# Shaping a nanobody surface for the ribosomal protein uS8

## The target and its surface

The target is small ribosomal subunit protein uS8, a protein that binds ribosomal RNA; the sequence used here may be only one domain of it. The binder is a nanobody, a single antibody domain that grips with three loops, CDR1 to CDR3, and here also with part of its framework. Every structure and binding outcome below is computed from predicted interfaces, and none has been measured.

Target sequence: MKLLSQMFTTLRNGQLARKQIVLVPYSNFCWNILNVLLVHGYIQGIQKNNQTILIILKYIDGGPAIHELKQVSRSSQRVYKPWNRLNLYQQGLGIVLVSTSKGILPSAKAFEYKIGGEVLCQVF

Starting nanobody: DVQLVESGGGLVQPGGSLRLSCAASESITRYLYMAWYRQGPGEQRELVAVITRLDSTDYADSVKGRFTISRDNAKNMVYLLMSNLRPEDTAVYYCNRDGRDPWGQGTQVTVSS

A model of the two together, with the target as the first chain:
């Protein structure tokens, strides 16, 4: 999804520039991903403002809370995994986000719920 | 509650410039951010620019490169410099802190085509 790639670029660039707040276009998909990032402590907050999401970036000990955003599934090559293959993503750092029929979940939760889906990204 | 008074709006030709001002009745350094919003006829209020207490800024795509938000903490003022104005920039412009009540009356910007 083009909006997903743009959001990841905005997050990376915002943290490199040491911004406290960045703005991205609203989409339900991006909003749901950001909520998972918020719950896992990678960002400080989010606010929906009609057509815009305001993202409050998080820094720990002077550094960004997000070290890396690695996109896994891309428009050129989508990556889908059944639930029993999602445990392979739990050996790395951080979390891996999966788009499932029950929403955006960390791979550990998707595995626990026995739900497969599209592997979106790894965040650490 | 804080009182927010916007000013500097007016009628301008396409390609023109305006500088909006926002006077706050209390210190703006106590807020996480100050921001400018706009609301066109029949539209919902749209966030266009944000500035944090550490002078970090960001903009909506529709105004990026044309608008500049700034502030003066000593005067409790927030500004929006609008350049290369277009008819679609026609709206009532509001400043706000942290995106919450109360809101001022706003200042009308009209870009005639």
């Amino acid at each position: 999804m083009k909006l997903l790639s743009q959001m990841f670029t905005t997050l990376r660039n915002g943290q490199l520039a040491r911004k406290q707040i960045v703005l991205v276009p609203y989409s339900n998909f991006c909003w749901n991903i950001l909520n998972v990032l918020l719950v896992h402590g990678y960002i400080q907050g989010i606010q929906k403002n009609n057509q815009t999401i305001l993202i409050i970036l998080k820094y720990i000990d002077g550094g960004p809370a997000i070290h890396e955003l690695k996109q896994v599934s891309r428009s050129s090559q989508r990556v889908y995994k059944p639930w029993n293959r999602l445990n392979l993503y739990q050996q790395g750092l951080g979390i891996v986000l999966v788009s499932t029929s029950k929403g955006i979940l960390p791979s550990a939760k998707a595995f626990e719920y026995k739900i497969g889906g599209e592997v979106l990204c790894q965040v650490f | 509650d804080v009182q927010l008074v916007e000013s500097g709006g007016g009628l301008v030709q396409p390609g023109g410039s305006l500088r909006l001002s926002c006077a706050a009745s209390e210190s703006i350094t106590r807020y996480l951010y100050m921001a400018w919003y706009r609301q066109g006829p029949g539209e919902q209020r749209e966030l266009v620019a944000v500035i944090t207490r550490l002078d970090s800024t960001d903009y909506a795509d529709s105004v990026k490169g044309r608008f500049t938000i700034s502030r003066d903490n000593a005067k409790n003022m927030v500004y929006l410099l609008m350049s290369n104005l277009r008819p679609e920039d026609t709206a009532v412009y509001y400043c706000n802190r942290d995106g919450r009540d109360p809101w001022g009356q706003g200042t009308q910007v009209t870009v005639s085509s």

Residues are numbered sequentially along each chain as shown, not by an antibody scheme.

The surface facing the starting nanobody is mixed. The target's Ile21, Val22, Leu23, Leu54 and Ile56 offer greasy strand positions, while its Lys19, Gln20, Gln47, Asn49 and Asn50 add charge and polarity. In the starting model, the binder's framework residues Tyr37, Gln44, Arg45 and Leu47 lie along Asn49 and Asn50, with Leu47 also reaching Leu23. CDR1 and CDR2 cover most of the rest. Each design below changes the best design so far.

## The CDR2 rim and the CDR1 tyrosine

The first design is Arg53Tyr/Tyr59Asn, both in CDR2. Arg53 has no lasting contact with the target, and Tyr59 only grazes the target's Leu23. So, the Arg53Tyr/Tyr59Asn variant versus the best design so far: it is predicted to bind weaker, and the start is kept. The new complex is not modelled reliably enough to read contacts, and the slight roles of the old residues don't explain the loss.

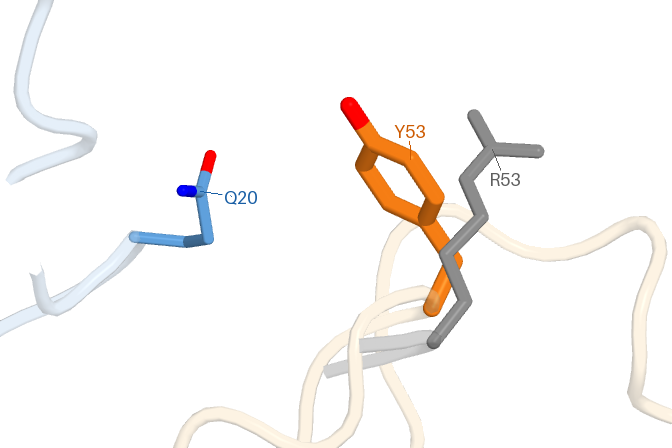
Close-up of Arg53Tyr beside the target's Gln20, with the old side chain gray, the new one orange and the target blue. These views use one predicted model apiece and draw its polar contacts as dashes; only those that persist from model to model count as bonds in the text.

Next comes Arg30Ser/Tyr33Phe/Thr52Ser/Gly99Ser. Arg30 and Gly99 make no steady contact. Tyr33, in CDR1, rests on the target's Ile21 and Leu54 and hydrogen-bonds to Gln47; Thr52, in CDR2, packs against Gln20 and Ile21 and hydrogen-bonds to Gln20. Judged against the best design so far, this variant's predicted hold on the target is far looser, so it is set aside. Its contacts can't be read with confidence. Phe lacks the hydroxyl of Tyr, so a lost polar contact at 33 may contribute, but four swaps came together and none can be blamed alone.

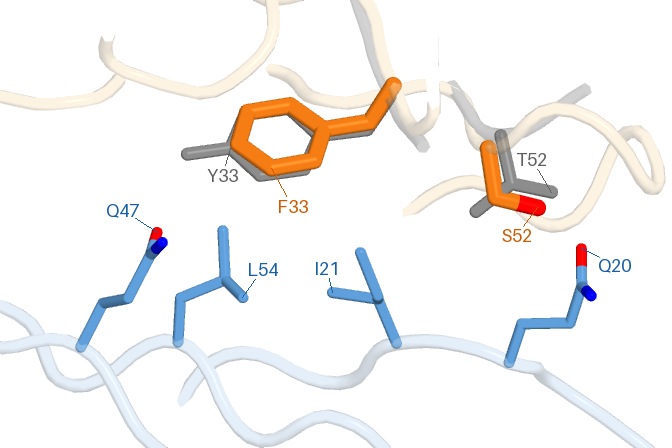
Close-up of Tyr33Phe and Thr52Ser, laid onto the earlier design's pose, near the target's Gln20, Ile21, Gln47 and Leu54.

The next design, Leu32Ser/Tyr33His, stays within CDR1. Leu32 packs against the target's Ile56, and Tyr33 has the contacts just described. With Leu32Ser/Tyr33His in place, predicted binding falls sharply, and the start remains the best design so far. No dependable interface emerges. Both new side chains are more polar than a greasy patch is likely to favor, though the pair doesn't show which swap matters more.

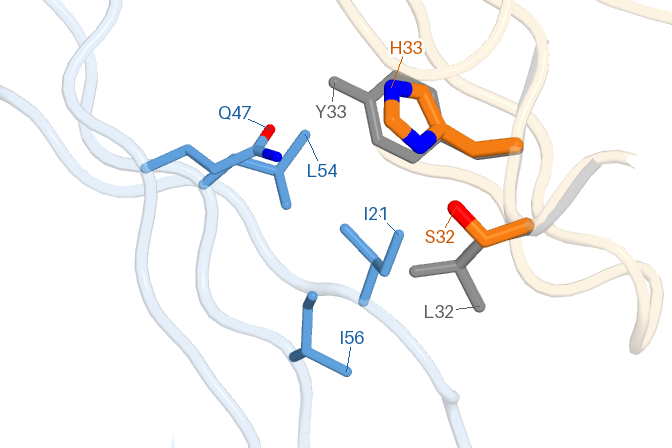
Close-up of Leu32Ser and Tyr33His, laid onto the earlier design's pose, near the target's Ile21, Gln47, Leu54 and Ile56.

## Position 52 and the rest of CDR2

Thr52Ala is a single swap in CDR2, at the residue that both packs against the target's Gln20 and Ile21 and hydrogen-bonds to Gln20. Introducing Thr52Ala is predicted to raise binding to the target, and the swap is carried forward. Ala52 still packs on Gln20 and Ile21 without the hydrogen bond, while the binder's Leu54 loses its packing on Gln20. The gain comes despite fewer contacts; perhaps a small, nonpolar side chain simply suits this spot better.

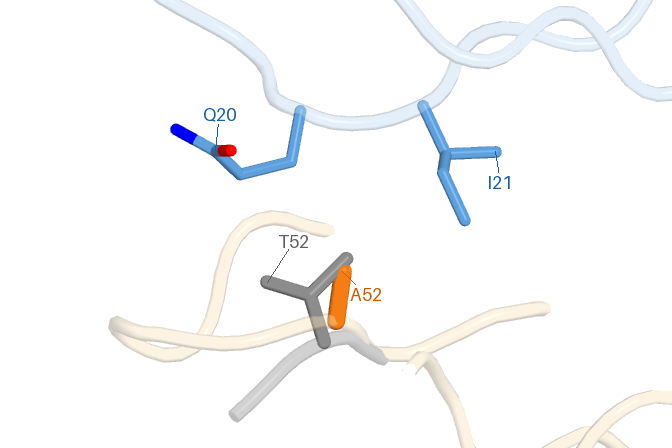
Close-up of Thr52Ala beside the target's Gln20 and Ile21.

Thr57Gln tests a CDR2 residue whose backbone, rather than its side chain, hydrogen-bonds to the target's Lys19. Summary for Thr57Gln: a predicted neutral change, so it is not carried forward. Gln57 merely brushes Lys19, and the backbone bond is gone. That contact probably contributes little to the predicted binding.

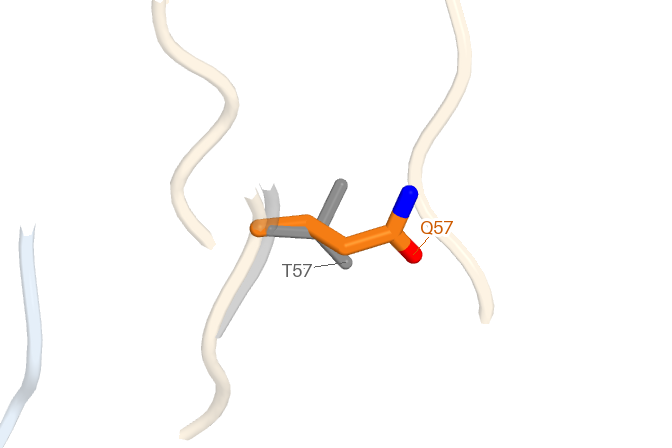
Close-up of Thr57Gln, with no target residue close enough to be drawn.

The next design is Ala52Ile/Ser56Asn/Asp58Gly/Asp98Pro. Ala52 packs on Gln20 and Ile21. The Ser56 side chain hydrogen-bonds to the backbone of Gln20, and that of Asp58 to the backbone of Leu23, where Asp58 also packs against Val22 and Leu23. Asp98, in CDR3, skims Gln47. So, this four-swap variant versus the best design so far: it is predicted to bind far weaker, and it is dropped. The model gives no trustworthy contacts. Glycine has no side chain to replace what Asp58 offers, a likely cost, but the other three swaps could matter as much.

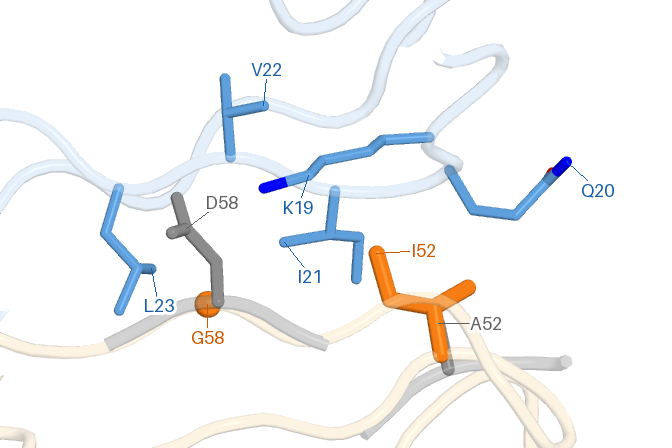
Close-up of Ala52Ile and Asp58Gly, laid onto the earlier design's pose, near the target's Lys19, Gln20, Ile21, Val22 and Leu23.

## CDR1 against the greasy strands, and the tip of CDR2

Leu32Phe/Asp98Glu pairs a CDR1 swap with one in CDR3. Leu32 packs on the target's Ile56, while Asp98 only skims Gln47. Judged against the best design so far, the Leu32Phe/Asp98Glu variant's predicted hold on the target is firmer, and both swaps are kept. Phe32 now packs on Ile21 as well as Ile56, whereas Glu98 touches Gln47 as lightly as Asp98 did. The larger aromatic ring is the likelier source of the gain, though the swaps were not separated.

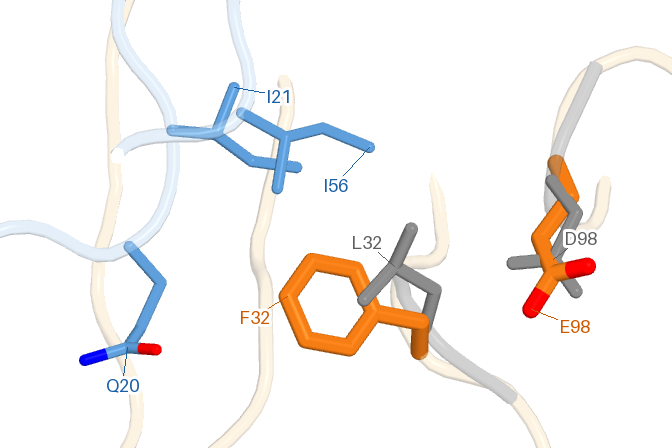
Close-up of Leu32Phe and Asp98Glu near the target's Gln20, Ile21 and Ile56.

Tyr33Gly isolates position 33, where Tyr packs on the target's Ile21 and Leu54 and hydrogen-bonds to Gln47. With Tyr33Gly in place, predicted binding falls steeply, and Tyr33 stays. The interface can no longer be modelled with confidence. Glycine removes the whole side chain, and with it, presumably, both the greasy and the polar contact.

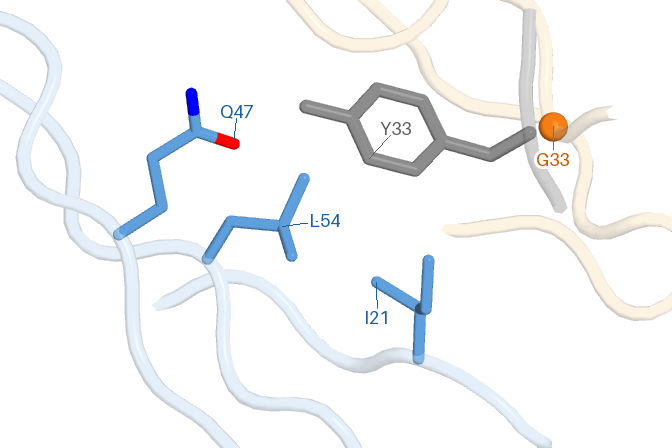
Close-up of Tyr33Gly, laid onto the earlier design's pose, near the target's Ile21, Gln47 and Leu54.

Leu54Glu changes a CDR2 residue that now only grazes the target's Gln20. Introducing Leu54Glu is predicted to leave binding to the target about intact, and it is not carried forward. Glu54 packs on Gln20 and its side chain hydrogen-bonds to that residue's backbone. In exchange, the binder's Ser56 loses its packing and hydrogen bond there, and Arg45 loses its backbone hydrogen bond to Asn50. The new contacts seem to be paid for by the lost ones.

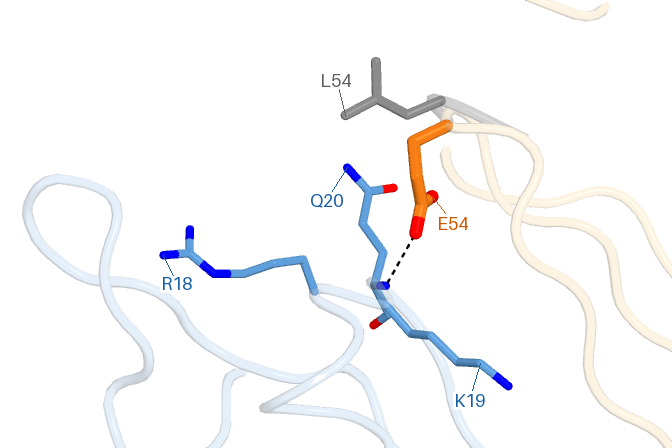
Close-up of Leu54Glu near the target's Arg18, Lys19 and Gln20.

Tyr33Glu/Leu54Ile revisits both positions. Tyr33 keeps its contacts with Ile21, Leu54 and Gln47 of the target, and the binder's Leu54 still grazes Gln20. Summary for Tyr33Glu/Leu54Ile: a large predicted setback, and the best design so far stands. No contacts can be assigned reliably. A negative charge probably sits poorly against Ile21 and Leu54 of the target, although Leu54Ile may also contribute.

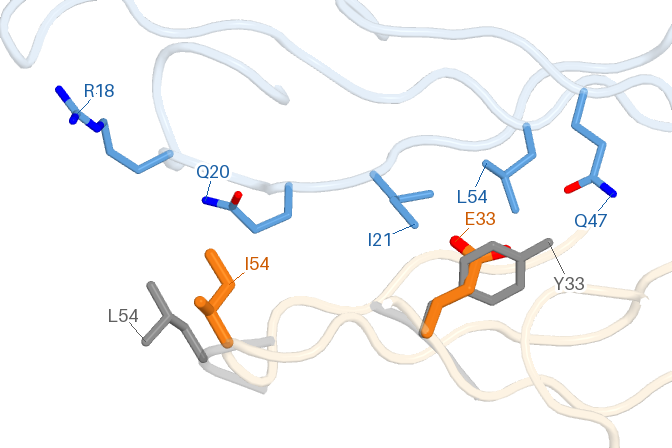
Close-up of Tyr33Glu and Leu54Ile, laid onto the earlier design's pose, near the target's Arg18, Gln20, Ile21, Gln47 and Leu54.

## Around Gln20, Lys19 and Gln47

The next design is Met34Trp/Arg53Asn/Asp55Gly/Glu98Asp. Met34, in CDR1, and Asp55, in CDR2, make no steady contact; Arg53 brushes the target's Gln20, and Glu98 brushes Gln47. So, this four-swap variant versus the best design so far: it is predicted to bind tighter, and all four swaps are carried forward. Asn53 hydrogen-bonds to Gln20, Gly55 grazes it, and the backbone of Asp98 hydrogen-bonds to Gln47. Elsewhere, Tyr33 packs on Gln47, Ala52 regains packing on Gln20, and the backbone of the binder's Leu54 hydrogen-bonds to Gln20. Trp34 still makes no steady contact. The added polar contacts may account for the gain, but it can't be divided among the swaps.

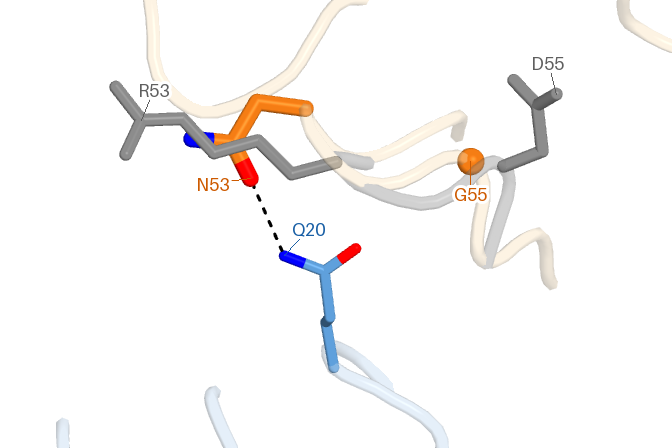
Close-up of Arg53Asn and Asp55Gly beside the target's Gln20.

Phe32Ser/Gly55Asp/Asp58Ser/Tyr59Arg follows. Phe32 packs on Ile21 and Ile56, Gly55 grazes Gln20, and Tyr59 grazes Leu23. Asp58 forms a salt bridge with Lys19, packs on Val22 and Leu23, and hydrogen-bonds to the backbone of Leu23. Judged against the best design so far, this variant's predicted hold on the target is far looser, and it is discarded. Ser32 and Asp55 make no steady contact, and Arg59 still only grazes Leu23. Ser58 packs on Leu23 and hydrogen-bonds to the backbone of Ile21, but the salt bridge is gone. So are Tyr33's packing on Gln47 and the hydrogen bonds of Asn53 and the binder's Leu54 to Gln20. Uncharged Ser can't replace Asp's attraction to Lys19, one plausible cost among several.

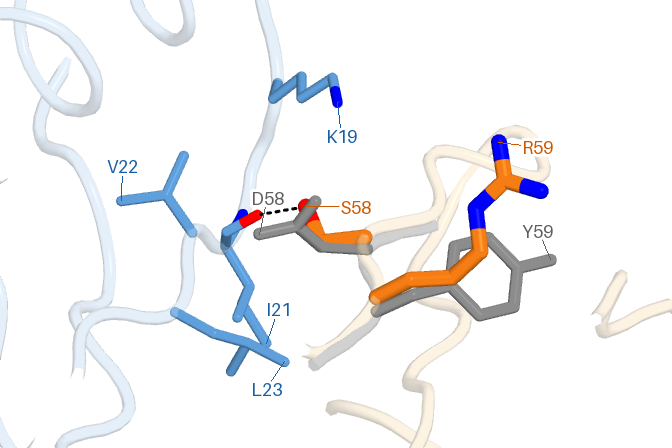
Close-up of Asp58Ser and Tyr59Arg near the target's Lys19, Ile21, Val22 and Leu23.

In Tyr33Phe/Ala52Val, Tyr33 starts out packed on the target's Ile21, Gln47 and Leu54 and hydrogen-bonded to Gln47, while Ala52 packs on Gln20 and Ile21. With Tyr33Phe/Ala52Val in place, predicted binding falls by a wide margin, and neither swap is kept. The resulting interface is too uncertain to interpret. Loss of the tyrosine hydroxyl, added bulk at 52, or both could be responsible.

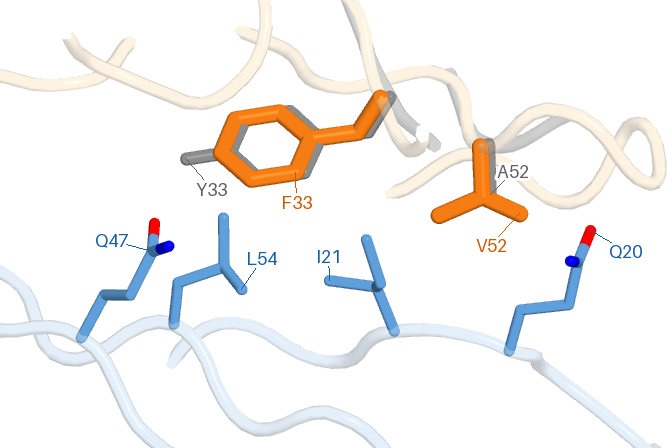
Close-up of Tyr33Phe and Ala52Val, laid onto the earlier design's pose, near the target's Gln20, Ile21, Gln47 and Leu54.

Leu54Phe/Ser56Thr alters two CDR2 neighbors. The binder's Leu54 packs on Gln20 and hydrogen-bonds to it through its backbone. Ser56 packs on Lys19 and Gln20, and its side chain hydrogen-bonds to the backbone of Gln20. Introducing Leu54Phe/Ser56Thr is predicted to lower binding to the target greatly, so the pair is left behind. The model offers no dependable contacts. Both new side chains are larger, and crowding is a reasonable guess, with no way to tell which matters more.

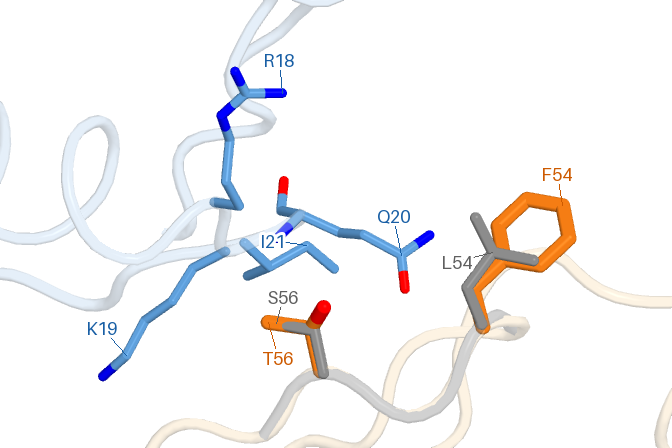
Close-up of Leu54Phe and Ser56Thr, laid onto the earlier design's pose, near the target's Arg18, Lys19, Gln20 and Ile21.

## Positions 32, 52 and 56

Phe32Leu/Ala52Ser changes one residue in each of CDR1 and CDR2. Phe32 packs on Ile21 and Ile56, and Ala52 on Gln20 and Ile21. Summary for Phe32Leu/Ala52Ser: a large predicted setback, and both original residues stay. Leu32 keeps only Ile56. Ser52 gains a hydrogen bond to Gln20 but gives up Ile21, while Tyr33 loses its packing on Gln47 and Ser56 its packing on Gln20. The reduced greasy contact with Ile21 probably outweighs the new polar one.

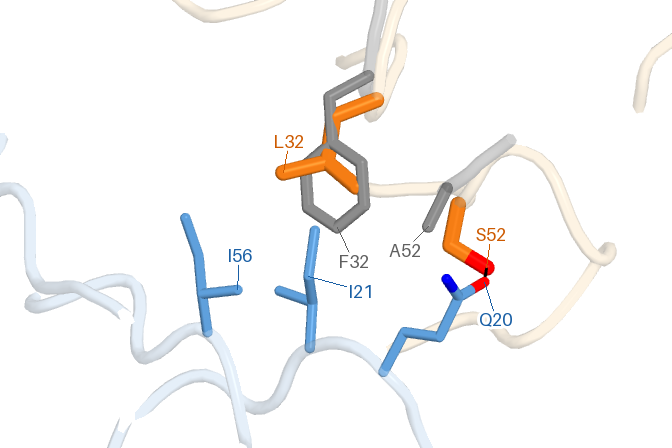
Close-up of Phe32Leu and Ala52Ser near the target's Gln20, Ile21 and Ile56.

Ser56Arg tests position 56 alone, where Ser packs on Lys19 and Gln20 and its side chain hydrogen-bonds to the backbone of Gln20. So, the Ser56Arg variant versus the best design so far: it is predicted to bind far weaker, and Ser56 remains. The contacts can't be resolved with confidence. Arg is much larger than Ser and brings positive charge toward Lys19, both likely drawbacks.

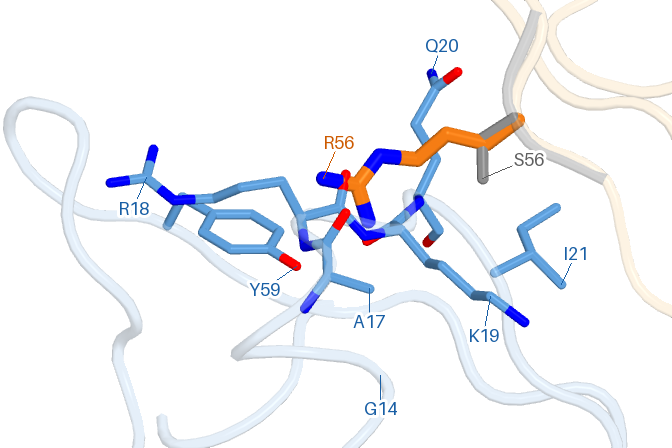
Close-up of Ser56Arg, laid onto the earlier design's pose, near the target's Gly14, Ala17, Arg18, Lys19, Gln20, Ile21 and Tyr59.

Phe32Arg likewise stands alone, at the CDR1 residue that packs on Ile21 and Ile56. Judged against the best design so far, the Phe32Arg variant's predicted hold on the target is looser, and Phe32 is retained. Arg32 still packs on Ile56 but not Ile21. Asn53 also loses its hydrogen bond to Gln20, and Ser56 its packing there. A charged side chain probably suits the two isoleucines less well than an aromatic ring.

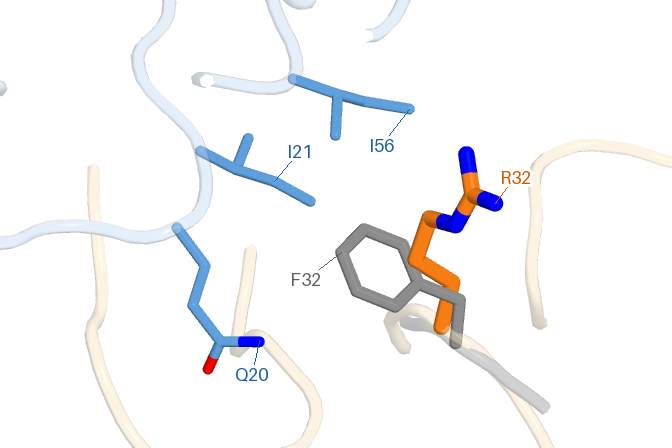
Close-up of Phe32Arg near the target's Gln20, Ile21 and Ile56.

## The finished interface

The overall best is the design that entered this last comparison. It differs from the start by Leu32Phe, Met34Trp, Thr52Ala, Arg53Asn and Asp55Gly, with position 98 back to Asp. Its predicted binding is far better than the start's.

Final nanobody: DVQLVESGGGLVQPGGSLRLSCAASESITRYFYWAWYRQGPGEQRELVAVIANLGSTDYADSVKGRFTISRDNAKNMVYLLMSNLRPEDTAVYYCNRDGRDPWGQGTQVTVSS

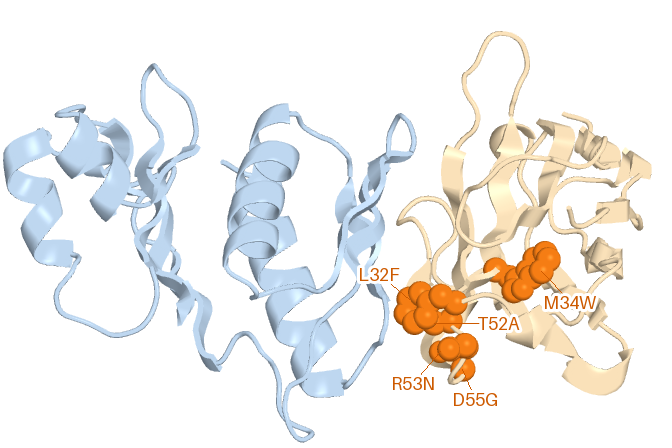
The whole final complex, with the target pale blue, the binder pale orange and the side chains that differ from the start shown as orange spheres.

## What this target wants from a binder

Against the greasy strand residues Ile21, Leu54 and Ile56, the predictions favor aromatic side chains in CDR1. Tyr33 looks essential: Gly alone is predicted to cost a great deal, and Phe, His and Glu each appear only in designs that fare far worse, though always with other swaps. At 32, Phe is favored. Arg alone is predicted to be weaker, while the evidence against Leu and Ser comes from combined swaps.

Beside Gln20 and Ile21, position 52 favors a small, nonpolar side chain. Ala alone improves on Thr, and Ser, Val and Ile appear only in combinations that do far worse. Position 56 favors small, polar Ser; Arg is a clear predicted loss, and Asn and Thr are doubtful because they were never tested alone. Position 54 is more forgiving, since Glu alone is predicted to be neutral, though Ile and Phe occur in poor combinations. Asn53 and Gly55 belong to a favorable group whose members were not separated.

Facing Lys19, the predictions favor an acidic residue at 58, where Asp can form a salt bridge; Gly and Ser both occur in much weaker combinations. At 98, Asp offers a backbone hydrogen bond to Gln47, but its own contribution is unproven. Framework residues 37, 44, 45 and 47 line Asn49 and Asn50 and were never varied, so keeping them is the cautious choice. Above all, the predictions advise against removing the ring at 33, placing charge at 32, or putting a large, positive side chain at 56.